# Editing a minibinder against a nucleotidyl transferase domain protein

The target is a polymerase nucleotidyl transferase domain-containing protein from *Geosporobacter ferrireducens*. Its site spans a helix face, a neighbouring strand and loops bearing acidic residues.

Target sequence: MRNFKREIENLKEGIARRFHPKAIVVFGSCAAGTATEKSDIDLCVIIETDNKRKLNGVMSEYIYAEDGLDFDQPVDLLIYTPEEWDKHVKTPGSFANLIEKKGEMIYG

Starting minibinder, 86 residues: MLTPRQRRRAENVARSYFRRALREREYGGAGDPAALLAANPEFRRETLRVLRVVFPPGATLEELYRFLREAFARLERERERERRRQ

The two are predicted to dock like this:
Amino acid sequence: MRNFKREIENLKEGIARRFHPKAIVVFGSCAAGTATEKSDIDLCVIIETDNKRKLNGVMSEYIYAEDGLDFDQPVDLLIYTPEEWDKHVKTPGSFANLIEKKGEMIYG
Amino acid sequence: MLTPRQRRRAENVARSYFRRALREREYGGAGDPAALLAANPEFRRETLRVLRVVFPPGATLEELYRFLREAFARLERERERERRRQ
């Protein structure tokens, strides 16, 4: 249970179907193979939007409201536009760079 | 009264937004999620809206906010303990 592969797959499929993002990257302890029962599922969603805060709220409401998404972990959604991602992904010390180095692309 | 599953999901929502508050400079936060929750109506409204999704129907805003404040306080104590061990 500590790798949460089934839960991550369910989240990926639900988010991809509903929001059509460019990419989804799992990061944090799940990507590092160090997840415990108390670990978050950390997802970076690369998606075009003019309001990341509003989209994060809508996406958060969706994943918790959707009865078919079978997960019991906290989910941390981090949104980048493709332009922000491309701008920062090669910059040492940025969070995007860390996600690129340590994460695993699961959609896109 | 929250079922065990409802409580767990509500705690998960609270943890997600606690971590977001630590990262989000847009809300004007300086790493103090409890202060952000108290002072920023947009952050508070959004967090309560998501929290309501996992609570039973009919929960009042007062009940939701009380849960959220208590959860943020607990999460802050956990975070402080983790920092001291480093």
């Amino acid at each position: 249970m500590r790798n949460f592969k089934r839960e991550i797959e369910n989240l990926k499929e639900g988010i991809a179907r509903r929001f059509h993002p460019k990419a989804i990257v799992v990061f944090g302890s799940c990507a590092a193979g160090t997840a415990t029962e108390k670990s978050d599922i950390d997802l970076c969603v690369i998606i075009e939007t003019d309001n990341k805060r509003k989209l994060n709220g809508v996406m958060s409401e969706y994943i918790y409201a959707e009865d078919g998404l079978d997960f019991d972990q906290p989910v941390d959604l981090l949104i980048y536009t493709p332009e922000e991602w491309d701008k920062h992904v090669k910059t040492p010390g940025s969070f995007a760079n860390l996600i690129e180095k340590k994460g695993e692309m699961i959609y896109g | 009264m929250l079922t065990p599953r409802q409580r767990r999901r509500a705690e998960n929502v609270a943890r997600s937004y606690f971590r977001r508050a630590l990262r989000e400079r847009e809300y004007g936060g300086a790493g103090d999620p409890a202060a952000l929750l108290a002072a920023n109506p947009e952050f508070r409204r959004e967090t309560l809206r998501v929290l309501r999704v996992v609570f039973p129907p009919g929960a009042t805003l007062e009940e939701l906010y009380r849960f959220l404040r208590e959860a943020f306080a607990r999460l802050e104590r956990e975070r402080e303990r983790e920092r001291r061990r480093q």

All structures and outcomes here are computed predictions, plausible but unverified by measurement. Every edit is made in the binder, on the best design so far, and judged against that design.

## p.Ser16Asp

Binder Ser16, in helix 1, hydrogen-bonds to the backbone of target Val75. Does p.Ser16Asp disrupt association with the target?

Result: No, predicted association is essentially unaffected, and the edit is not kept. Aspartate retains that bond and adds one to target Tyr64, while binder Glu26 loses its salt bridge to target Arg53. These changes may offset each other.

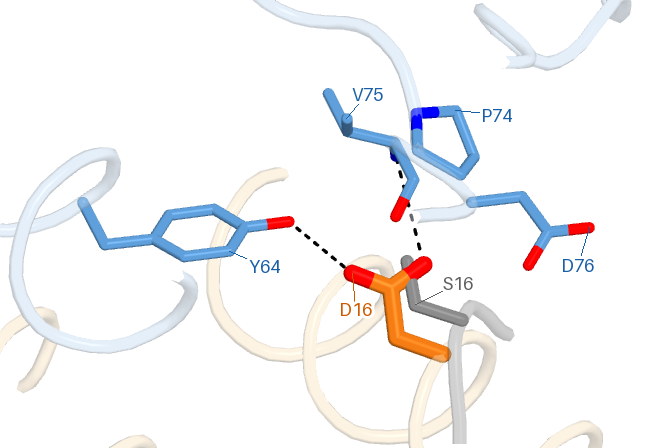
The p.Ser16Asp edit, old side chain gray and new orange, with target Tyr64, Pro74, Val75 and Asp76 in blue. The close-ups each come from a single predicted structure, whose polar contacts are dashed; a bond that most other predictions lack is treated as absent in the text.

## p.Arg20Gln + p.Ala35Glu

Binder Arg20, in helix 1, hydrogen-bonds to target Asn56; binder Ala35, in helix 2, makes no lasting contact. Is it true, as my colleague thinks, that this variant is predicted to bind more poorly?

Result: No, it is predicted to bind more strongly, and both edits carry forward. Glutamine keeps the bond, while glutamate stays off the interface. Binder Tyr17 now hydrogen-bonds to target Asn56 and Ser60, perhaps because its shorter neighbour leaves room.

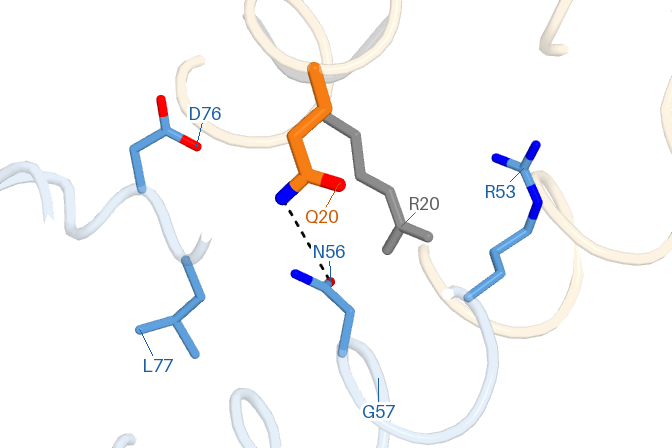
The p.Arg20Gln edit beside target Arg53, Asn56 and Asp76.

## p.Arg5Tyr

Binder Arg5, early in helix 1, only grazes target Asp72. If we make p.Arg5Tyr, do we lose predicted affinity?

Result: No, predicted affinity holds, though the edit is not adopted. Tyrosine also just brushes that aspartate, suggesting a peripheral position.

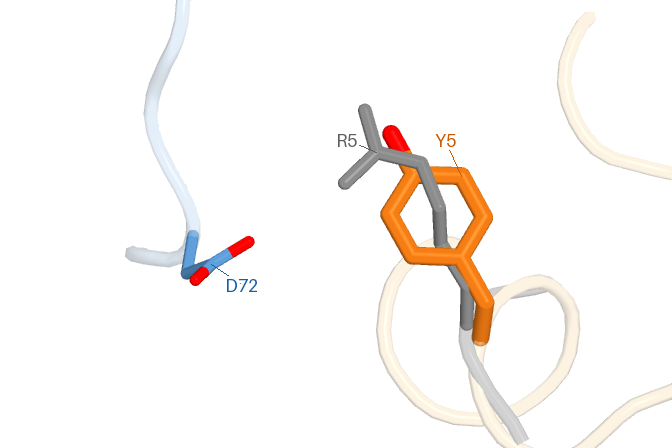
The p.Arg5Tyr edit near target Asp72.

## p.Ser16Ala

Binder Ser16 still bonds to the backbone of target Val75. Does p.Ser16Ala, which removes the hydroxyl, make the modelled association less stable?

Result: No, computed stability is about the same, and serine stays. Alanine lightly touches target Val75 and Asp76 without a hydrogen bond, so that bond appears dispensable.

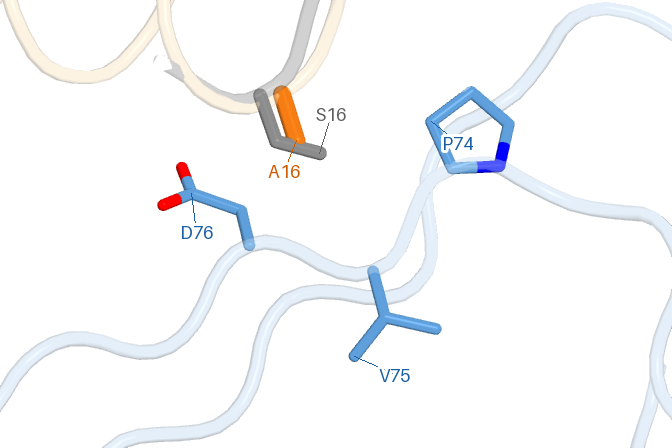
The p.Ser16Ala edit beside target Pro74, Val75 and Asp76.

## p.Arg9Val + p.Arg19His

In helix 1, binder Arg9 lies against target Tyr64 and bonds to its backbone. Binder Arg19 forms salt bridges with target Asp40, Asp42 and Asp76. Do these edits improve predicted binding?

Result: No, they make predicted binding far worse and are dropped. Valine touches target Tyr64 and Asp72 without the backbone bond, and histidine trades the salt bridges for a hydrogen bond to target Asp40. Either edit could be responsible.

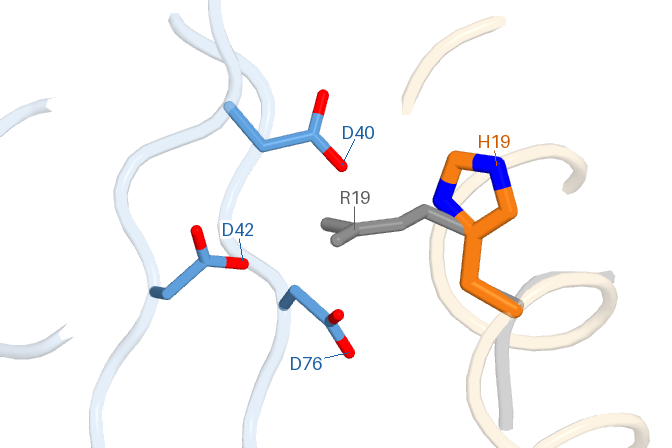
The p.Arg19His edit with target Asp40, Asp42 and Asp76.

## p.Gln20Arg

Binder Gln20 hydrogen-bonds to target Asn56. Is the effect of restoring arginine on predicted affinity positive, negative, or null?

Result: Negative in the prediction, so glutamine stays. Arginine bonds to target Asn56 and Ser60, but binder Tyr17 loses its hold on that asparagine, suggesting competition. Because binder Glu35 remains, this variant points to position 20 as the source of the earlier gain.

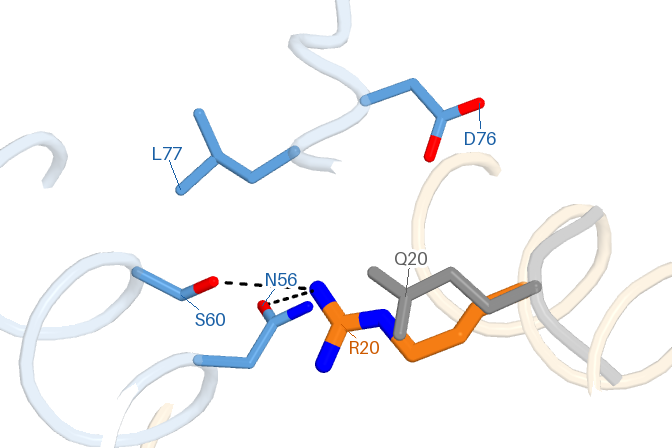
The p.Gln20Arg edit beside target Asn56 and Ser60.

## p.Tyr27Val + p.Val50Phe

Binder Tyr27, in helix 1, rests on target Phe95. Binder Val50, in helix 3, sits against target Gly57, Ser60 and Glu61. Do these edits disrupt association?

Result: Yes, predicted association is severely disrupted, and neither is kept. The binder cannot be placed reliably, so its contacts are unknown. Phenylalanine may be too bulky against the target helix, although the lost tyrosine could also matter.

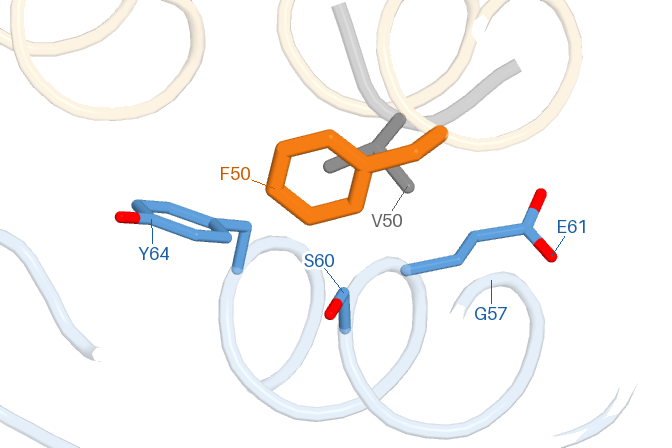
The p.Val50Phe edit, with the variant overlaid on the earlier pose, beside target Gly57, Ser60 and Glu61.

## p.Val50Glu

Binder Val50 covers target Gly57, Ser60 and Glu61. My colleague expects poorer binding with glutamate there; would you agree?

Result: Your colleague's view matches the prediction of far poorer binding, and valine stays. No dependable bound arrangement emerges. A negative charge beside target Glu61, partly shielded from water, is probably costly.

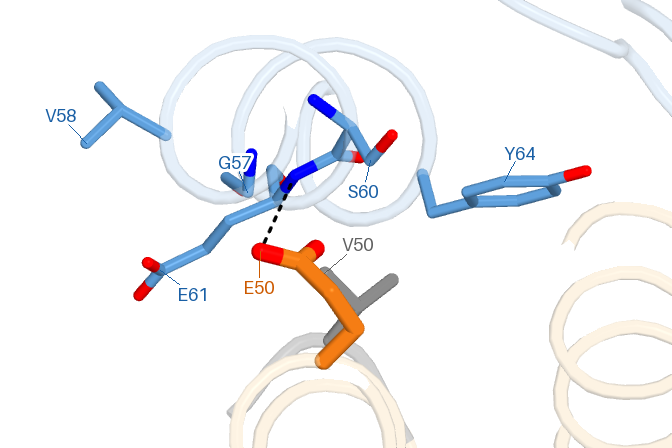
The p.Val50Glu edit with target Gly57, Ser60, Glu61 and Tyr64.

## p.Asn12Val + p.Gln20His

Binder Asn12, in helix 1, bonds to the backbone of target Asp72 and touches target Gln73 and Pro74. Binder Gln20 bonds to target Asn56. If we make both edits, do we lose predicted affinity?

Result: Yes, predicted affinity falls sharply, and both are discarded. Valine touches target Tyr64, Gln73 and Pro74, but its side chain cannot hydrogen-bond. Histidine only skims target Asn56 and Leu77. The lost bonds may contribute, but the two edits' effects cannot be separated.

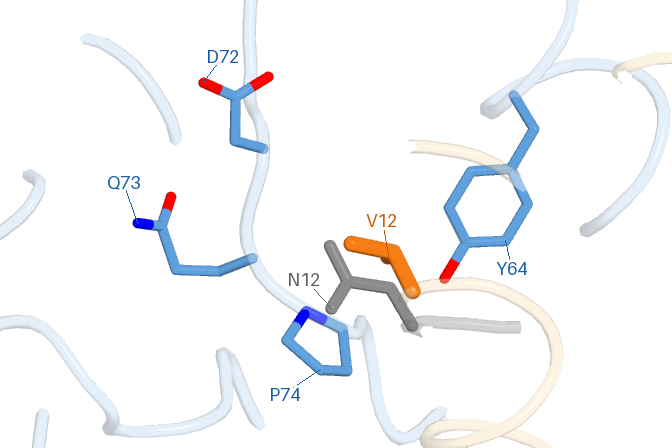
The p.Asn12Val edit beside target Tyr64, Asp72, Gln73 and Pro74.

## p.Val50Gln

Binder Val50 offers a small nonpolar surface to target Gly57, Ser60 and Glu61. Does uncharged glutamine make the modelled association less stable?

Result: Yes, it becomes far less stable in the prediction, and valine stays. The binder's placement is again uncertain. Charge alone therefore seems insufficient to explain the glutamate outcome; length or polarity probably matters too.

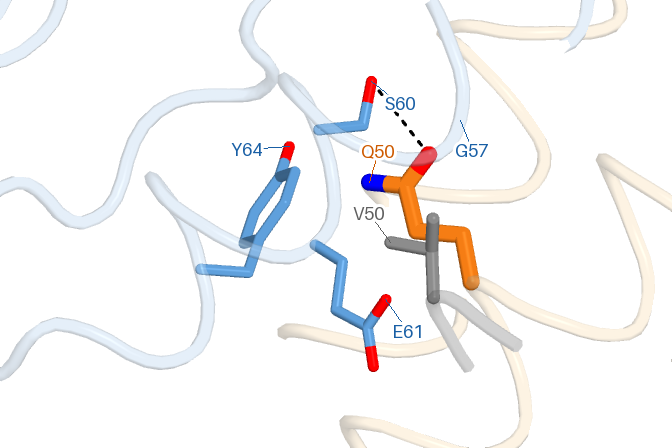
The p.Val50Gln edit with target Gly57, Ser60, Glu61 and Tyr64.

## p.Asn12Gln + p.Val53Lys

Binder Asn12 bonds to the backbone of target Asp72. Binder Val53, in helix 3, nestles against target Glu61, Tyr64 and Ala65. Does lengthening both side chains improve predicted binding?

Result: No, predicted binding is much worse, and the pair is dropped. Glutamine loses the backbone bond. Lysine forms a salt bridge with target Glu61 but leaves target Tyr64 and Ala65. The new charge pair apparently cannot repay the combined losses.

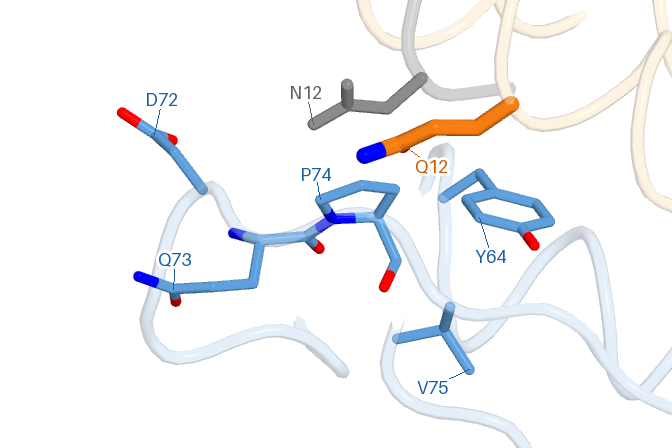
The p.Asn12Gln edit beside target Tyr64, Asp72 and Pro74.

## p.Asn12Ser + p.Asn40Lys

Binder Asn12 holds the target loop from Asp72 to Pro74, while binder Asn40, itself in a loop, scarcely reaches target Arg53. Is the effect of these edits on predicted affinity positive, negative, or null?

Result: Strongly negative, as computed, so neither is kept. Serine bonds instead to target Tyr64 and the backbone of target Val75; lysine finds no stable partner. Every replacement of binder Asn12 loses the bond to target Asp72, hinting that it matters, though each comes with a second edit.

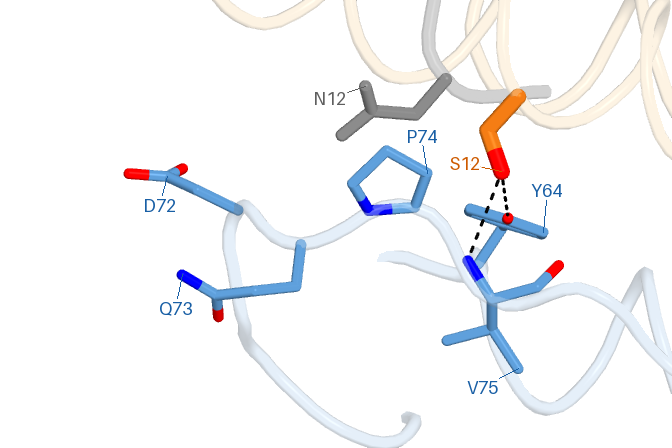
The p.Asn12Ser edit with target Tyr64, Asp72 and Val75.

## p.Arg19Asn

Binder Arg19 pairs its charge with target Asp40, Asp42 and Asp76. Does p.Arg19Asn disrupt association?

Result: No, predicted association is promoted, and the edit carries forward. Asparagine hydrogen-bonds to target Asp40, and binder Arg8 settles against target Asp72. Yet the old salt bridges vanish, as do the hydrogen bonds from binder Ser16 and Gln20, so the contacts do not readily explain the gain. Histidine also bonded to target Asp40, which casts suspicion on its partner edit, p.Arg9Val, without proving the case.

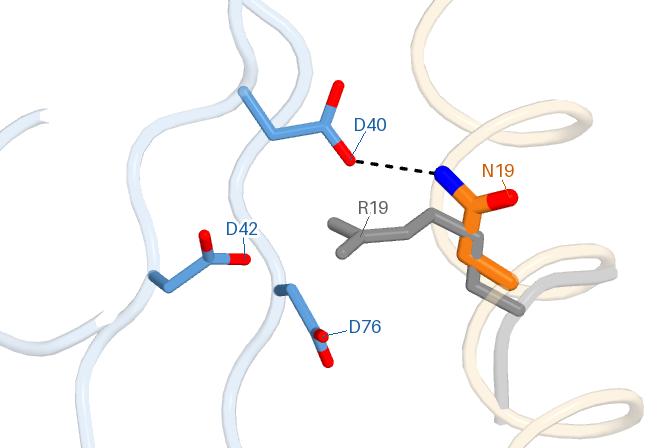
The p.Arg19Asn edit with target Asp40, Asp42 and Asp76.

## p.Arg23Tyr + p.Val50Leu

Binder Arg23, in helix 1, forms a salt bridge with target Asp76 and lies across target Leu78 and Phe95. Binder Val50 touches target Gly57, Ser60, Glu61 and Tyr64. Is my colleague justified in expecting this variant to bind more poorly?

Result: Yes, predicted binding is far poorer, and both edits are dropped. Tyrosine keeps the nonpolar contacts without the salt bridge, and leucine misses target Tyr64. The binder shifts, and its Arg8 and Asn12 lose their bonds to target Asp72. Either edit might drive the movement.

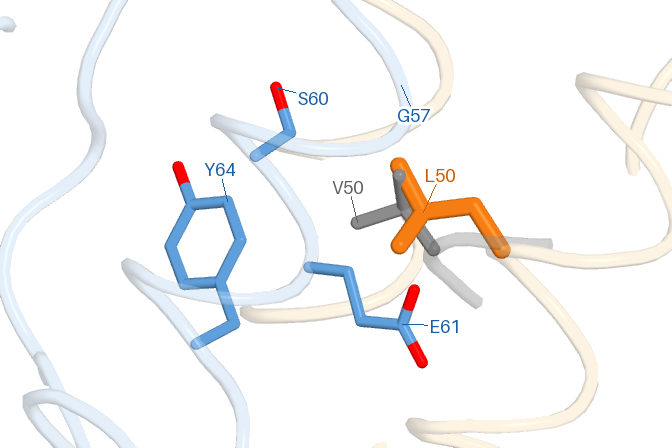
The p.Val50Leu edit beside target Gly57, Ser60, Glu61 and Tyr64.

## p.Tyr27Met + p.Val50Asn

Binder Tyr27 leans on target Phe95, and binder Val50 fits against the target helix from Gly57 to Tyr64. If we make both edits, do we lose predicted affinity?

Result: Yes, predicted affinity falls steeply, and neither is kept. Methionine makes no persistent contact. Asparagine bonds to target Ser60 and the backbone of target Gly57 and Glu61, but binder Tyr17 loses its hydrogen bonds to the target. The new polar contacts seem a poor exchange, though neither edit is isolated.

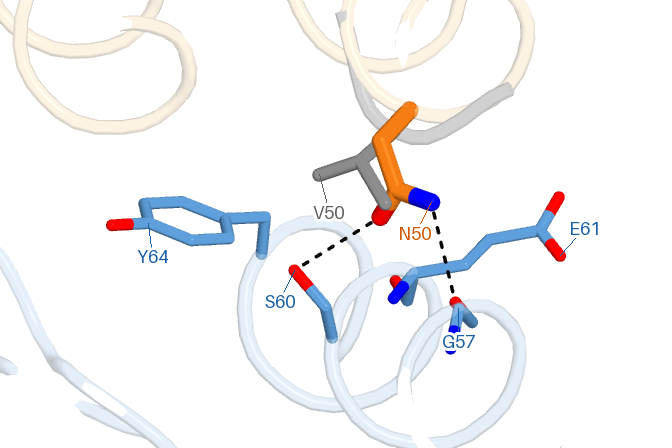
The p.Val50Asn edit with target Gly57, Ser60 and Glu61.

## p.Val53Pro

Binder Val53 contacts target Glu61, Tyr64 and Ala65. Does p.Val53Pro make the modelled association less stable?

Result: Yes, computed stability declines, and valine stays. Proline only brushes target Glu61, and the binder shifts, breaking the bond from its Asn12 to target Asp72. Lost packing and proline's tendency to distort helices are both plausible causes.

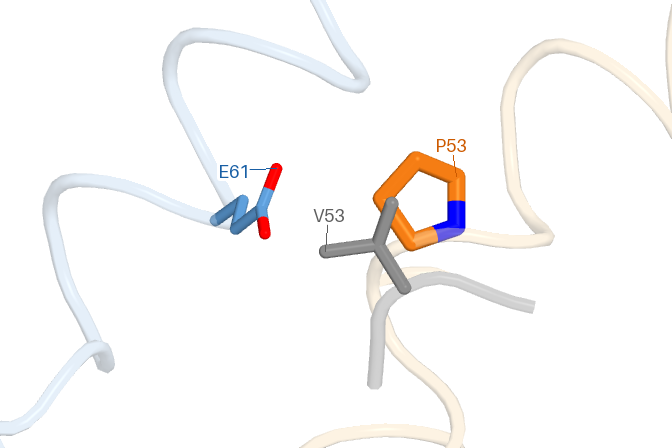
The p.Val53Pro edit near target Glu61, with the old binder overlaid on the new pose.

## p.Val53Arg

Binder Val53 touches the target's acidic Glu61 as well as its Tyr64 and Ala65. Does positively charged arginine improve predicted binding?

Result: No, it makes predicted binding far worse and is discarded. Arginine forms salt bridges with target Glu61 and Asp67 but abandons target Tyr64 and Ala65, and the binder moves. As with lysine, charge pairing appears unable to replace close nonpolar packing.

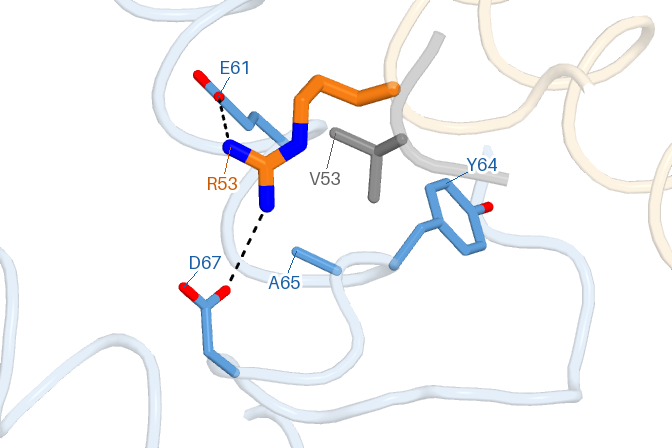
The p.Val53Arg edit with target Glu61, Tyr64, Ala65 and Asp67.

## p.Gln20Gly

Binder Gln20 now only skims target Asn56, Asp76 and Leu77. Is the effect of removing its side chain on predicted affinity positive, negative, or null?

Result: Roughly null in the prediction, so glutamine stays. Glycine makes only faint contact with target Asp76. The earlier gain here probably owes more to removing arginine than to adding glutamine.

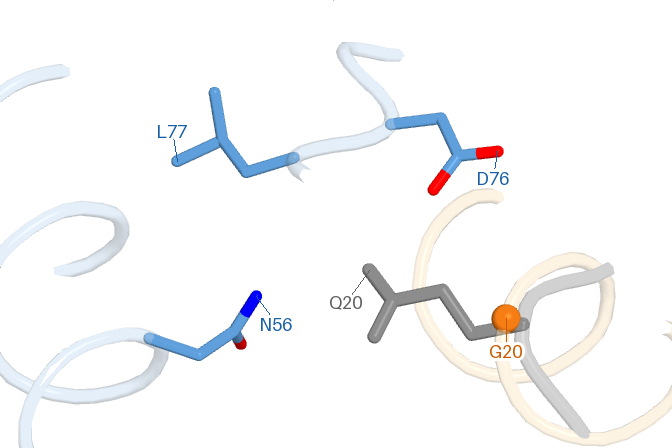
The p.Gln20Gly edit beside target Asn56, Asp76 and Leu77.

## What this target wants from a binder

The best design overall carries p.Arg19Asn + p.Arg20Gln + p.Ala35Glu. It is predicted to bind far better than the start, with a confidently modelled interface.

Final sequence: MLTPRQRRRAENVARSYFNQALREREYGGAGDPAELLAANPEFRRETLRVLRVVFPPGATLEELYRFLREAFARLERERERERRRQ

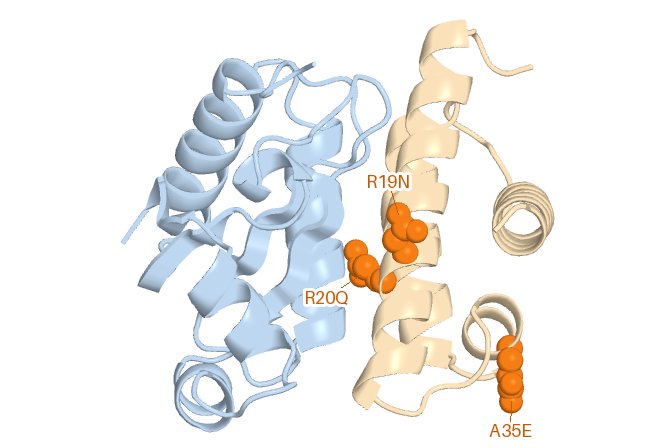
The final complex, target pale blue and binder pale orange, with side chains that differ from the start as orange spheres.

The predictions most clearly favor compact nonpolar side chains against the target helix: valine at binder positions 50 and 53, covering target Gly57, Ser60, Glu61, Tyr64 and Ala65.

Along binder helix 1, they favor asparagine over arginine at 19 and glutamine over arginine at 20, with binder Tyr17 free to bond to target Asn56 and Ser60. More tentatively, since the evidence comes from paired edits, they favor keeping binder Arg9 and Asn12 for bonds to the target backbone, binder Arg23 for target Asp76, and binder Tyr27 for target Phe95. Binder positions 5 and 16 tolerate the replacements tried, and 20 accepts glycine.

The predictions argue against longer polar side chains at binder position 50, proline or long cations at 53, and trading snug packing on the target helix for extra salt bridges.